# Side-chain replacements in a minibinder against an allene oxide cyclase barrel-like protein

The target was an allene oxide cyclase barrel-like domain-containing protein from Streptomycetaceae.

Target sequence: MPSRPCPRSVWRRRGTGLLTAAVLLTGTVSCGRAATSTGDPGCVVLKGLEEKAVGEVTTSLAGTPPQGRSPELGDGSAYVRRLYGSEAEPTATVYGTSHVRRRLPNGHLLGYVDERIEFADGTVSAQGFYDLTAAMAGTSQYVPTIGLTGSFRDKMGRRTFHTVAQGGGFSATIEMCPAGMLK

Starting binder sequence: MYIEIRLPKKGDNGETEAVLQIDSKGNISPSKGFSNLSFESFLGIFFDDATKEEKEFLKEFAEEMKKKLKELS

The predicted pose of the binder on its target:
Amino acid sequence: MPSRPCPRSVWRRRGTGLLTAAVLLTGTVSCGRAATSTGDPGCVVLKGLEEKAVGEVTTSLAGTPPQGRSPELGDGSAYVRRLYGSEAEPTATVYGTSHVRRRLPNGHLLGYVDERIEFADGTVSAQGFYDLTAAMAGTSQYVPTIGLTGSFRDKMGRRTFHTVAQGGGFSATIEMCPAGMLK
Amino acid sequence: MYIEIRLPKKGDNGETEAVLQIDSKGNISPSKGFSNLSFESFLGIFFDDATKEEKEFLKEFAEEMKKKLKELS
């Protein structure tokens, strides 16, 4: 596994080294694998998080289990995933459900996710529709987020994710700013 | 309708594999050598690396779906 990063730079009040509280960020040499600091006052920007599964429970309307993974209308899941920055400990834990809600006229499946993302210092809600077929083909998807508690209170933004493992791995991005800043 | 419980594949890059399947009649099919394991015991064993909160989240969903399977039978 790559670098032995020093401090976590996950939680910044501003892009200017507050989290940072001098203690942590003397060596804010982001090691390149992990979430980075924000450039905007009061925003939290976490890019390049590695998203790993802890476990998953799925349901299918099929009468017998299919060979391989082939989503169909009405399928559902609940999952727990961990988001990793540059540290060995996870930056966050994602508690989510997902359901295939609709088949679009172009044949794509439209999914809906509902996630609670737990950070050490706050909680974020992420939910919305996404194009599951496109996600499985390697296109990044995103859903809006709302900060629920702690350092995320009064912030909103979006969570980006991949659902295709064969594309070289799973990554996530979370970008959230004070509500008055976003339109 | 069937339910699967899935764990991360060893050496993975984000993939999961089914380790237990439950069909609409309630038959349990472990993917490997666990022919008599109860559903509840399975959740405790296979999510060993998970925290208590993580286990409870997955368990609650699994139990809810198991009840729905019985209602559909």

All structures here were computed rather than measured, so every effect on binding is a prediction.

## 1. F47L + D49N + F61L

In the starting binder, F47 of the first helix rested on target G55, loop residue D49 made a backbone hydrogen bond to target R82, and F61 of the second helix covered target V57, S77 and A78. With all three replaced, predicted affinity fell sharply. The mutant could not be placed reliably on the target, so no single replacement could be blamed.

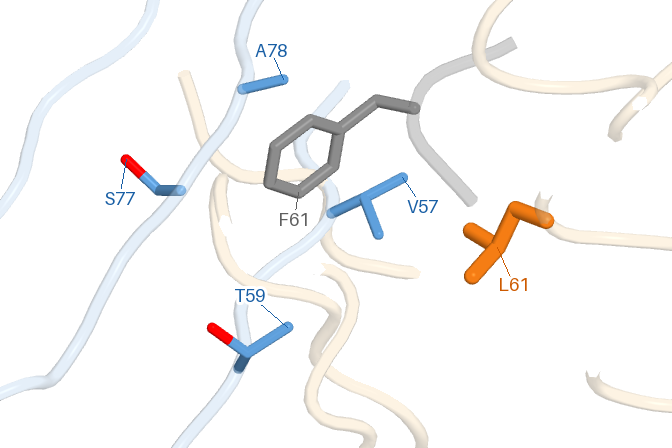
F61L, overlaid on the earlier pose near target V57, T59, S77 and A78, with the old side chain gray, the new one orange and target residues blue. The close-ups each come from a single predicted structure, whose polar contacts are dashed; the text follows the consensus of the predictions, so the two can differ.

## 2. E53F

Binder E53, in the second helix, touched target Y95 and formed a salt bridge with target R116, while lying near the like charge of target E118. Phenylalanine was predicted to destabilize the complex severely. No dependable pose emerged, but a bulky ring may have been hard to accommodate among these charged neighbors.

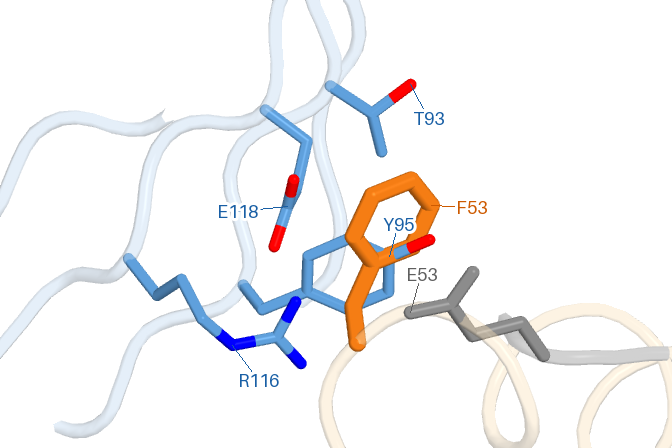
E53F, overlaid on the earlier pose beside target T93, Y95, R116 and E118.

## 3. G14P + Q21E

Binder loop residue G14 had no lasting contact with the target, while Q21, on the second strand, lay against target P65. The mutant ranked worse. Neither new residue engaged the target, and binder M1 and E53 lost their respective bonds to target A62 and R116. Proline may have restricted the loop, or glutamate may have suited the nonpolar P65 ring poorly.

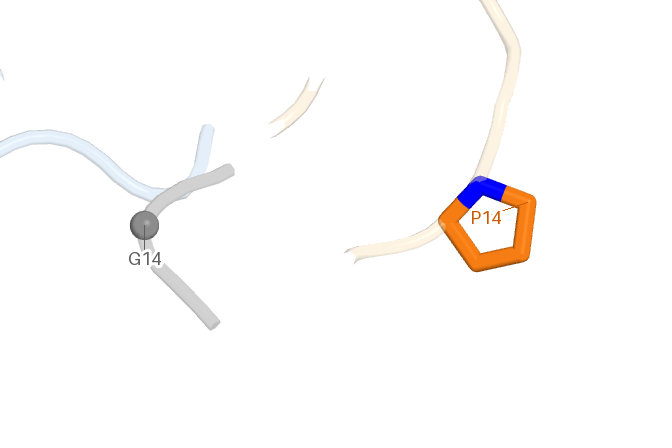
G14P, with the old binder overlaid on the new pose and no target residue near enough to draw.

## 4. Q21M + T51Y + L58M

Binder Q21 contacted target P65, loop residue T51 grazed target R82, and L58 of the second helix sat on target G55, V57, Y79 and V80. The modelled interaction got weaker. M21 retained its partner and Y51 leaned on R82, but M58 exchanged target V57 and Y79 for E56. Binder D49 and E53 also lost contacts. Poorer hydrophobic packing was one plausible cause.

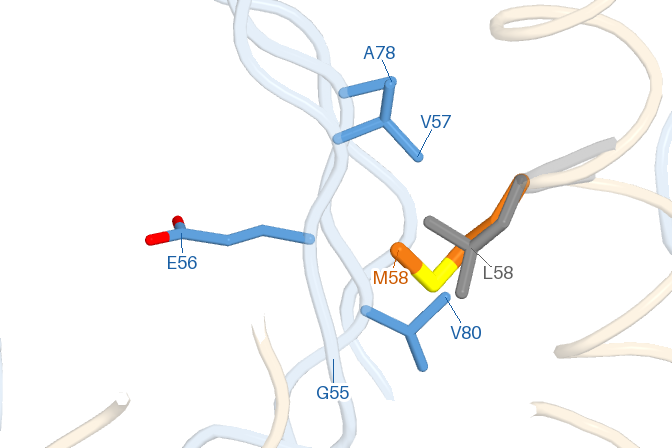
L58M near target G55, E56, V57 and V80, with the old binder overlaid on the new pose.

## 5. L7V + A50L

L7, on the binder's first strand, only brushed target V54, and loop residue A50 lightly touched target V54 and R82. Predicted affinity rose, and this mutant became the current lead. V7 made no steady contact, whereas L50 settled against V54, although binder E54 lost its own contact there. Leucine's longer nonpolar side chain probably suited the valine, but its effect was not separated from that of L7V.

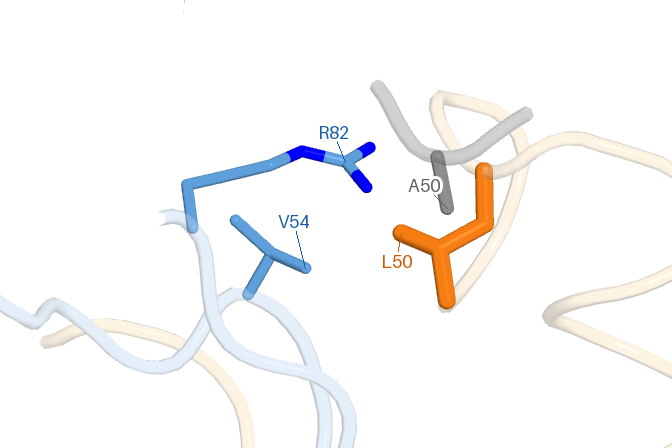
A50L beside target V54 and R82.

## 6. E4F + R6D + Q21Y

On the binder's first strand, E4 and R6 made backbone hydrogen bonds with target T58 and E56, respectively, and R6 also formed a salt bridge with E56. Binder Q21 touched target P65. The replacements were predicted to be harmful.

Y21 stayed on P65, but the strand slipped by two residues: F4 paired with target S60, displacing binder Y2, and D6 paired with T58. Repulsion between aspartate and E56 may have encouraged the slip, as may the packing of F4 on the target loop from A62 to P66.

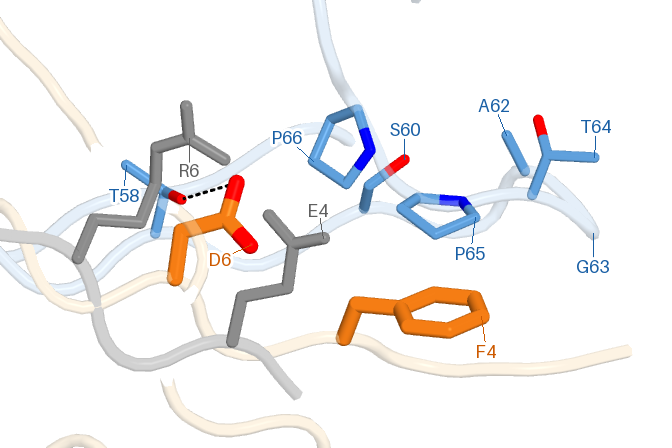
E4F and R6D near target T58, S60 and A62 through P66, with the old binder overlaid on the new pose.

## 7. Q21R

Binder Q21 rested against target P65. Arginine left predicted affinity essentially unchanged and was not carried forward. R21 touched the same proline, suggesting that its aliphatic stem could stand in for that of glutamine while its charge added little.

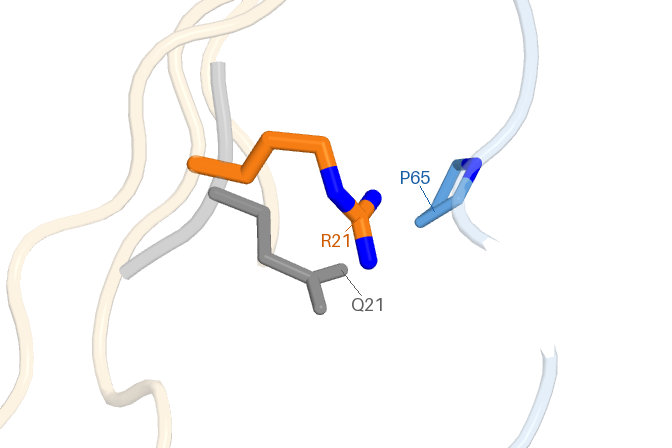
Q21R beside target P65.

## 8. Y2F + G14P + G44S

Binder Y2 paired with the backbone of target S60 and packed against S60, A62, T64, P65 and P66. Binder G14 skimmed target K52 and G167 through G169, while G44, in the first helix, had no stable partner. This mutant ranked below the current lead.

F2 kept the backbone pairing but lost the packing, and neither P14 nor S44 engaged the target. Target E56 lost its salt bridge to binder R6 and its hydrogen bond to binder T16. The missing tyrosine hydroxyl or a proline-distorted loop could have contributed.

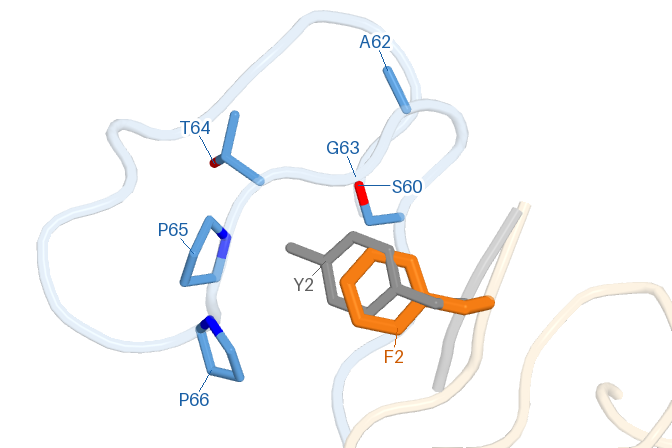
Y2F beside target S60 and A62 through P66.

## 9. F42Y + F61K

F42, in the binder's first helix, had no persistent target contact, whereas F61 spanned target V57, T59, S77, A78 and T97. The pair was predicted to stabilize the complex and was carried forward.

Y42 remained out of contact. K61 kept only A78 and T97, while binder M65 gained target V57, T58 and S77. Flexible lysine may have suited this partly polar surface and made room for methionine, although an indirect benefit from F42Y was also possible.

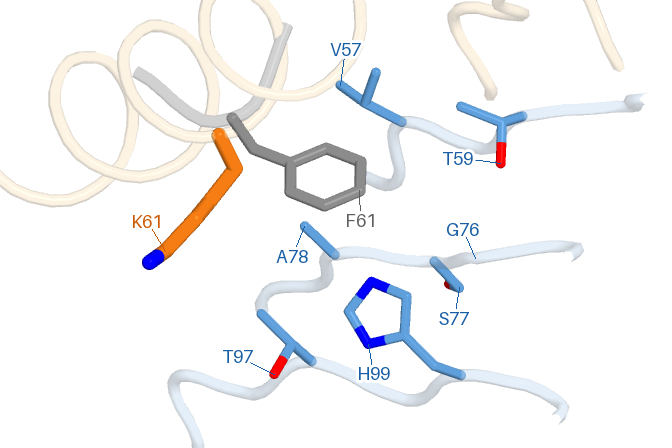
F61K among target V57, T59, S77, A78 and T97.

## 10. I5V

I5, in the binder's first strand, made only glancing contact with target E56. With valine the modelled interaction got stronger, giving a new current lead. V5 touched E56 just as lightly, while binder Y2 traded target G63 for P65 and binder M65 lost target T58. These contacts did not clearly explain the gain; perhaps the smaller side chain let the strand settle better.

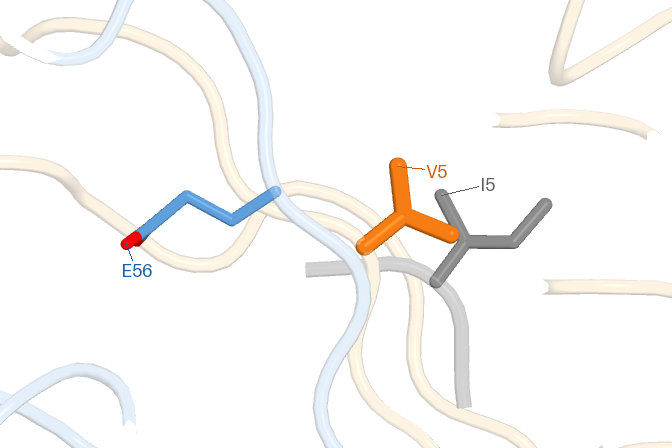
I5V beside target E56.

## 11. V5I + F47L

Binder V5 grazed target E56, and binder F47 lay over target G55 and V57. Predicted affinity fell. I5 still grazed E56, but L47 scarcely reached target V54 and G55. A flat ring may cover the exposed backbone at glycine better than leucine does. However, V5I undid the preceding improvement and could itself have accounted for the decline.

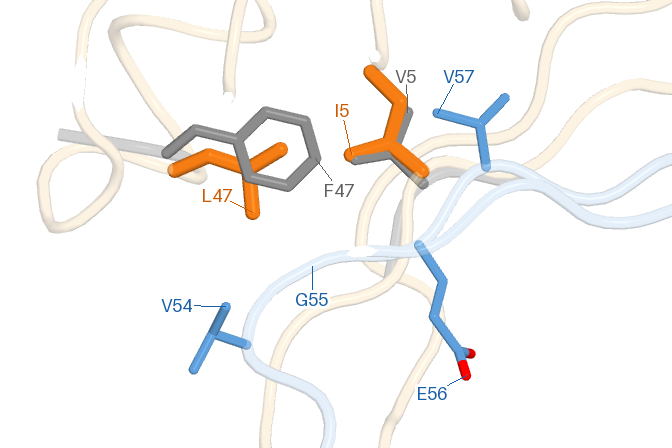
F47L and V5I near target V54, G55, E56 and V57.

## 12. I3V + Q21I + L69I

I3, on the binder's first strand, lightly touched target V57, T58 and T59. Binder Q21 now only brushed target P65, and L69 of the second helix had no steady partner. The combination was predicted to be helpful and became the current lead.

The new contacts were sparse: V3 skimmed T58 and T59, I21 made none, and I69 just reached target T59 and L61. Binder M65 regained target T58. Subtle repacking was possible, but the contacts offered no clear explanation.

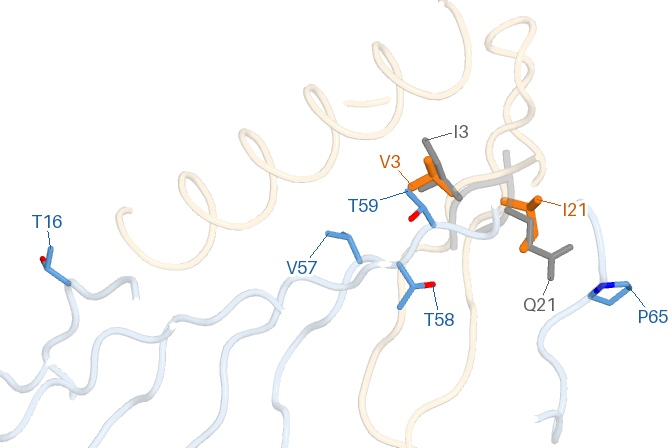
I3V and Q21I with target V57, T58, T59 and P65.

## 13. E15I + F47Y

Binder loop residue E15 lay at the fringe of target Q166, G167 and G168, and binder F47 covered target G55. The mutant ranked far worse. Neither new side chain held a target contact, and binder T16 lost its hydrogen bond and packing with target E56. The added hydroxyl may have fitted poorly against G55, or isoleucine may have disturbed the loop leading into T16.

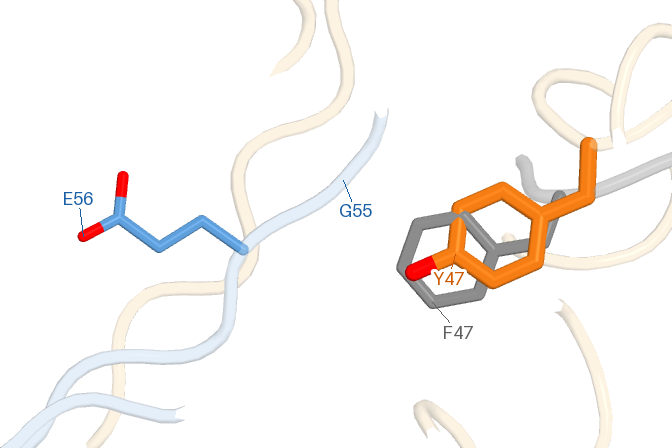
F47Y beside target G55 and E56.

## 14. D12W + E53V

Binder loop residue D12 formed a salt bridge with target K52, while binder E53 touched target Y95 near target E118. The replacements were predicted to be harmless, but brought no gain and were not kept. W12 made a backbone hydrogen bond to K52, and V53 retained Y95 without the like-charge pairing. Relief of repulsion may have offset the lost salt bridge.

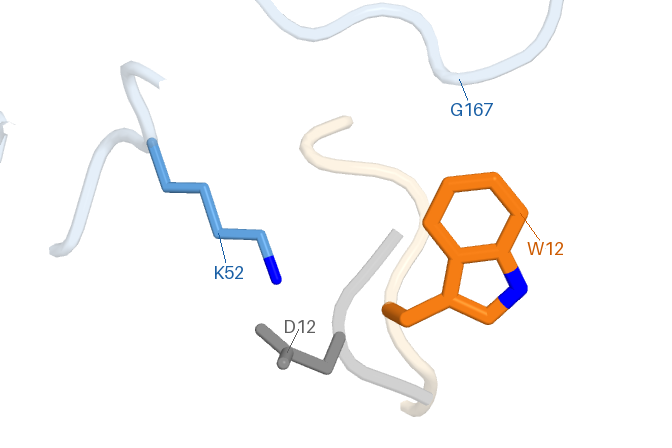
D12W beside target K52 and G167.

## 15. D12P + I69Y

Binder D12 paired with the charge of target K52, and binder I69 lightly contacted target T59 and L61. The modelled interaction became much weaker. Y69 packed against L61, but P12 had no partner, binder T16 let go of target E56, and binder M65 lost target T58. Proline may have reshaped the loop as well as removing its charge, although crowding by tyrosine could not be excluded.

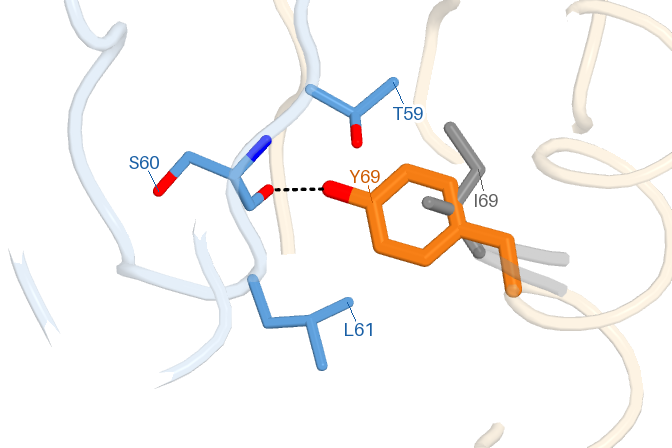
I69Y beside target T59, S60 and L61.

## The final design and what the predictions favor

Mutant 12 was the best overall and ranked far above the starting binder. It carried I3V + I5V + L7V + Q21I + F42Y + A50L + F61K + L69I.

Final binder sequence: MYVEVRVPKKGDNGETEAVLIIDSKGNISPSKGFSNLSFESYLGIFFDDLTKEEKEFLKEKAEEMKKKIKELS

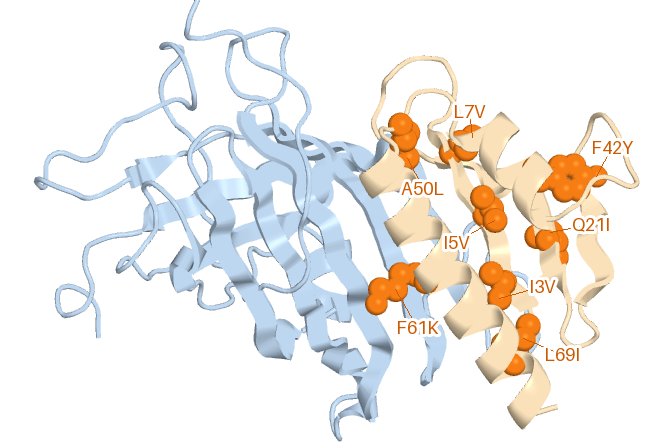
The final complex, with the target pale blue, the binder pale orange and side chains that differ from the start shown as orange spheres.

The predictions favor a binder strand whose Y2, E4 and R6 pair with the backbone of target S60, T58 and E56. Target E56 appears to want both a positive partner at binder position 6 and a hydrogen bond from binder T16; every mutant seen to lose that hydrogen bond ranked worse. Binder D12 and E54 supply acidic partners for target K52 and R82, although the D12 bridge appears replaceable.

Beside the strand, the models favor nonpolar packing: binder F47 on target G55, L50 on target V54, F57 and L58 around target V80, and A62 and M65 on target V57. Valine is preferred to isoleucine at binder position 5, the only gain traced to a single replacement. Lysine is accommodated at binder position 61, and position 21 tolerates varied side chains.

The predictions argue against phenylalanine at binder position 53. Less certainly, because these replacements came in combinations, they also disfavor proline at binder positions 12 and 14, leucine or tyrosine in place of F47, and changes that shift the strand out of register.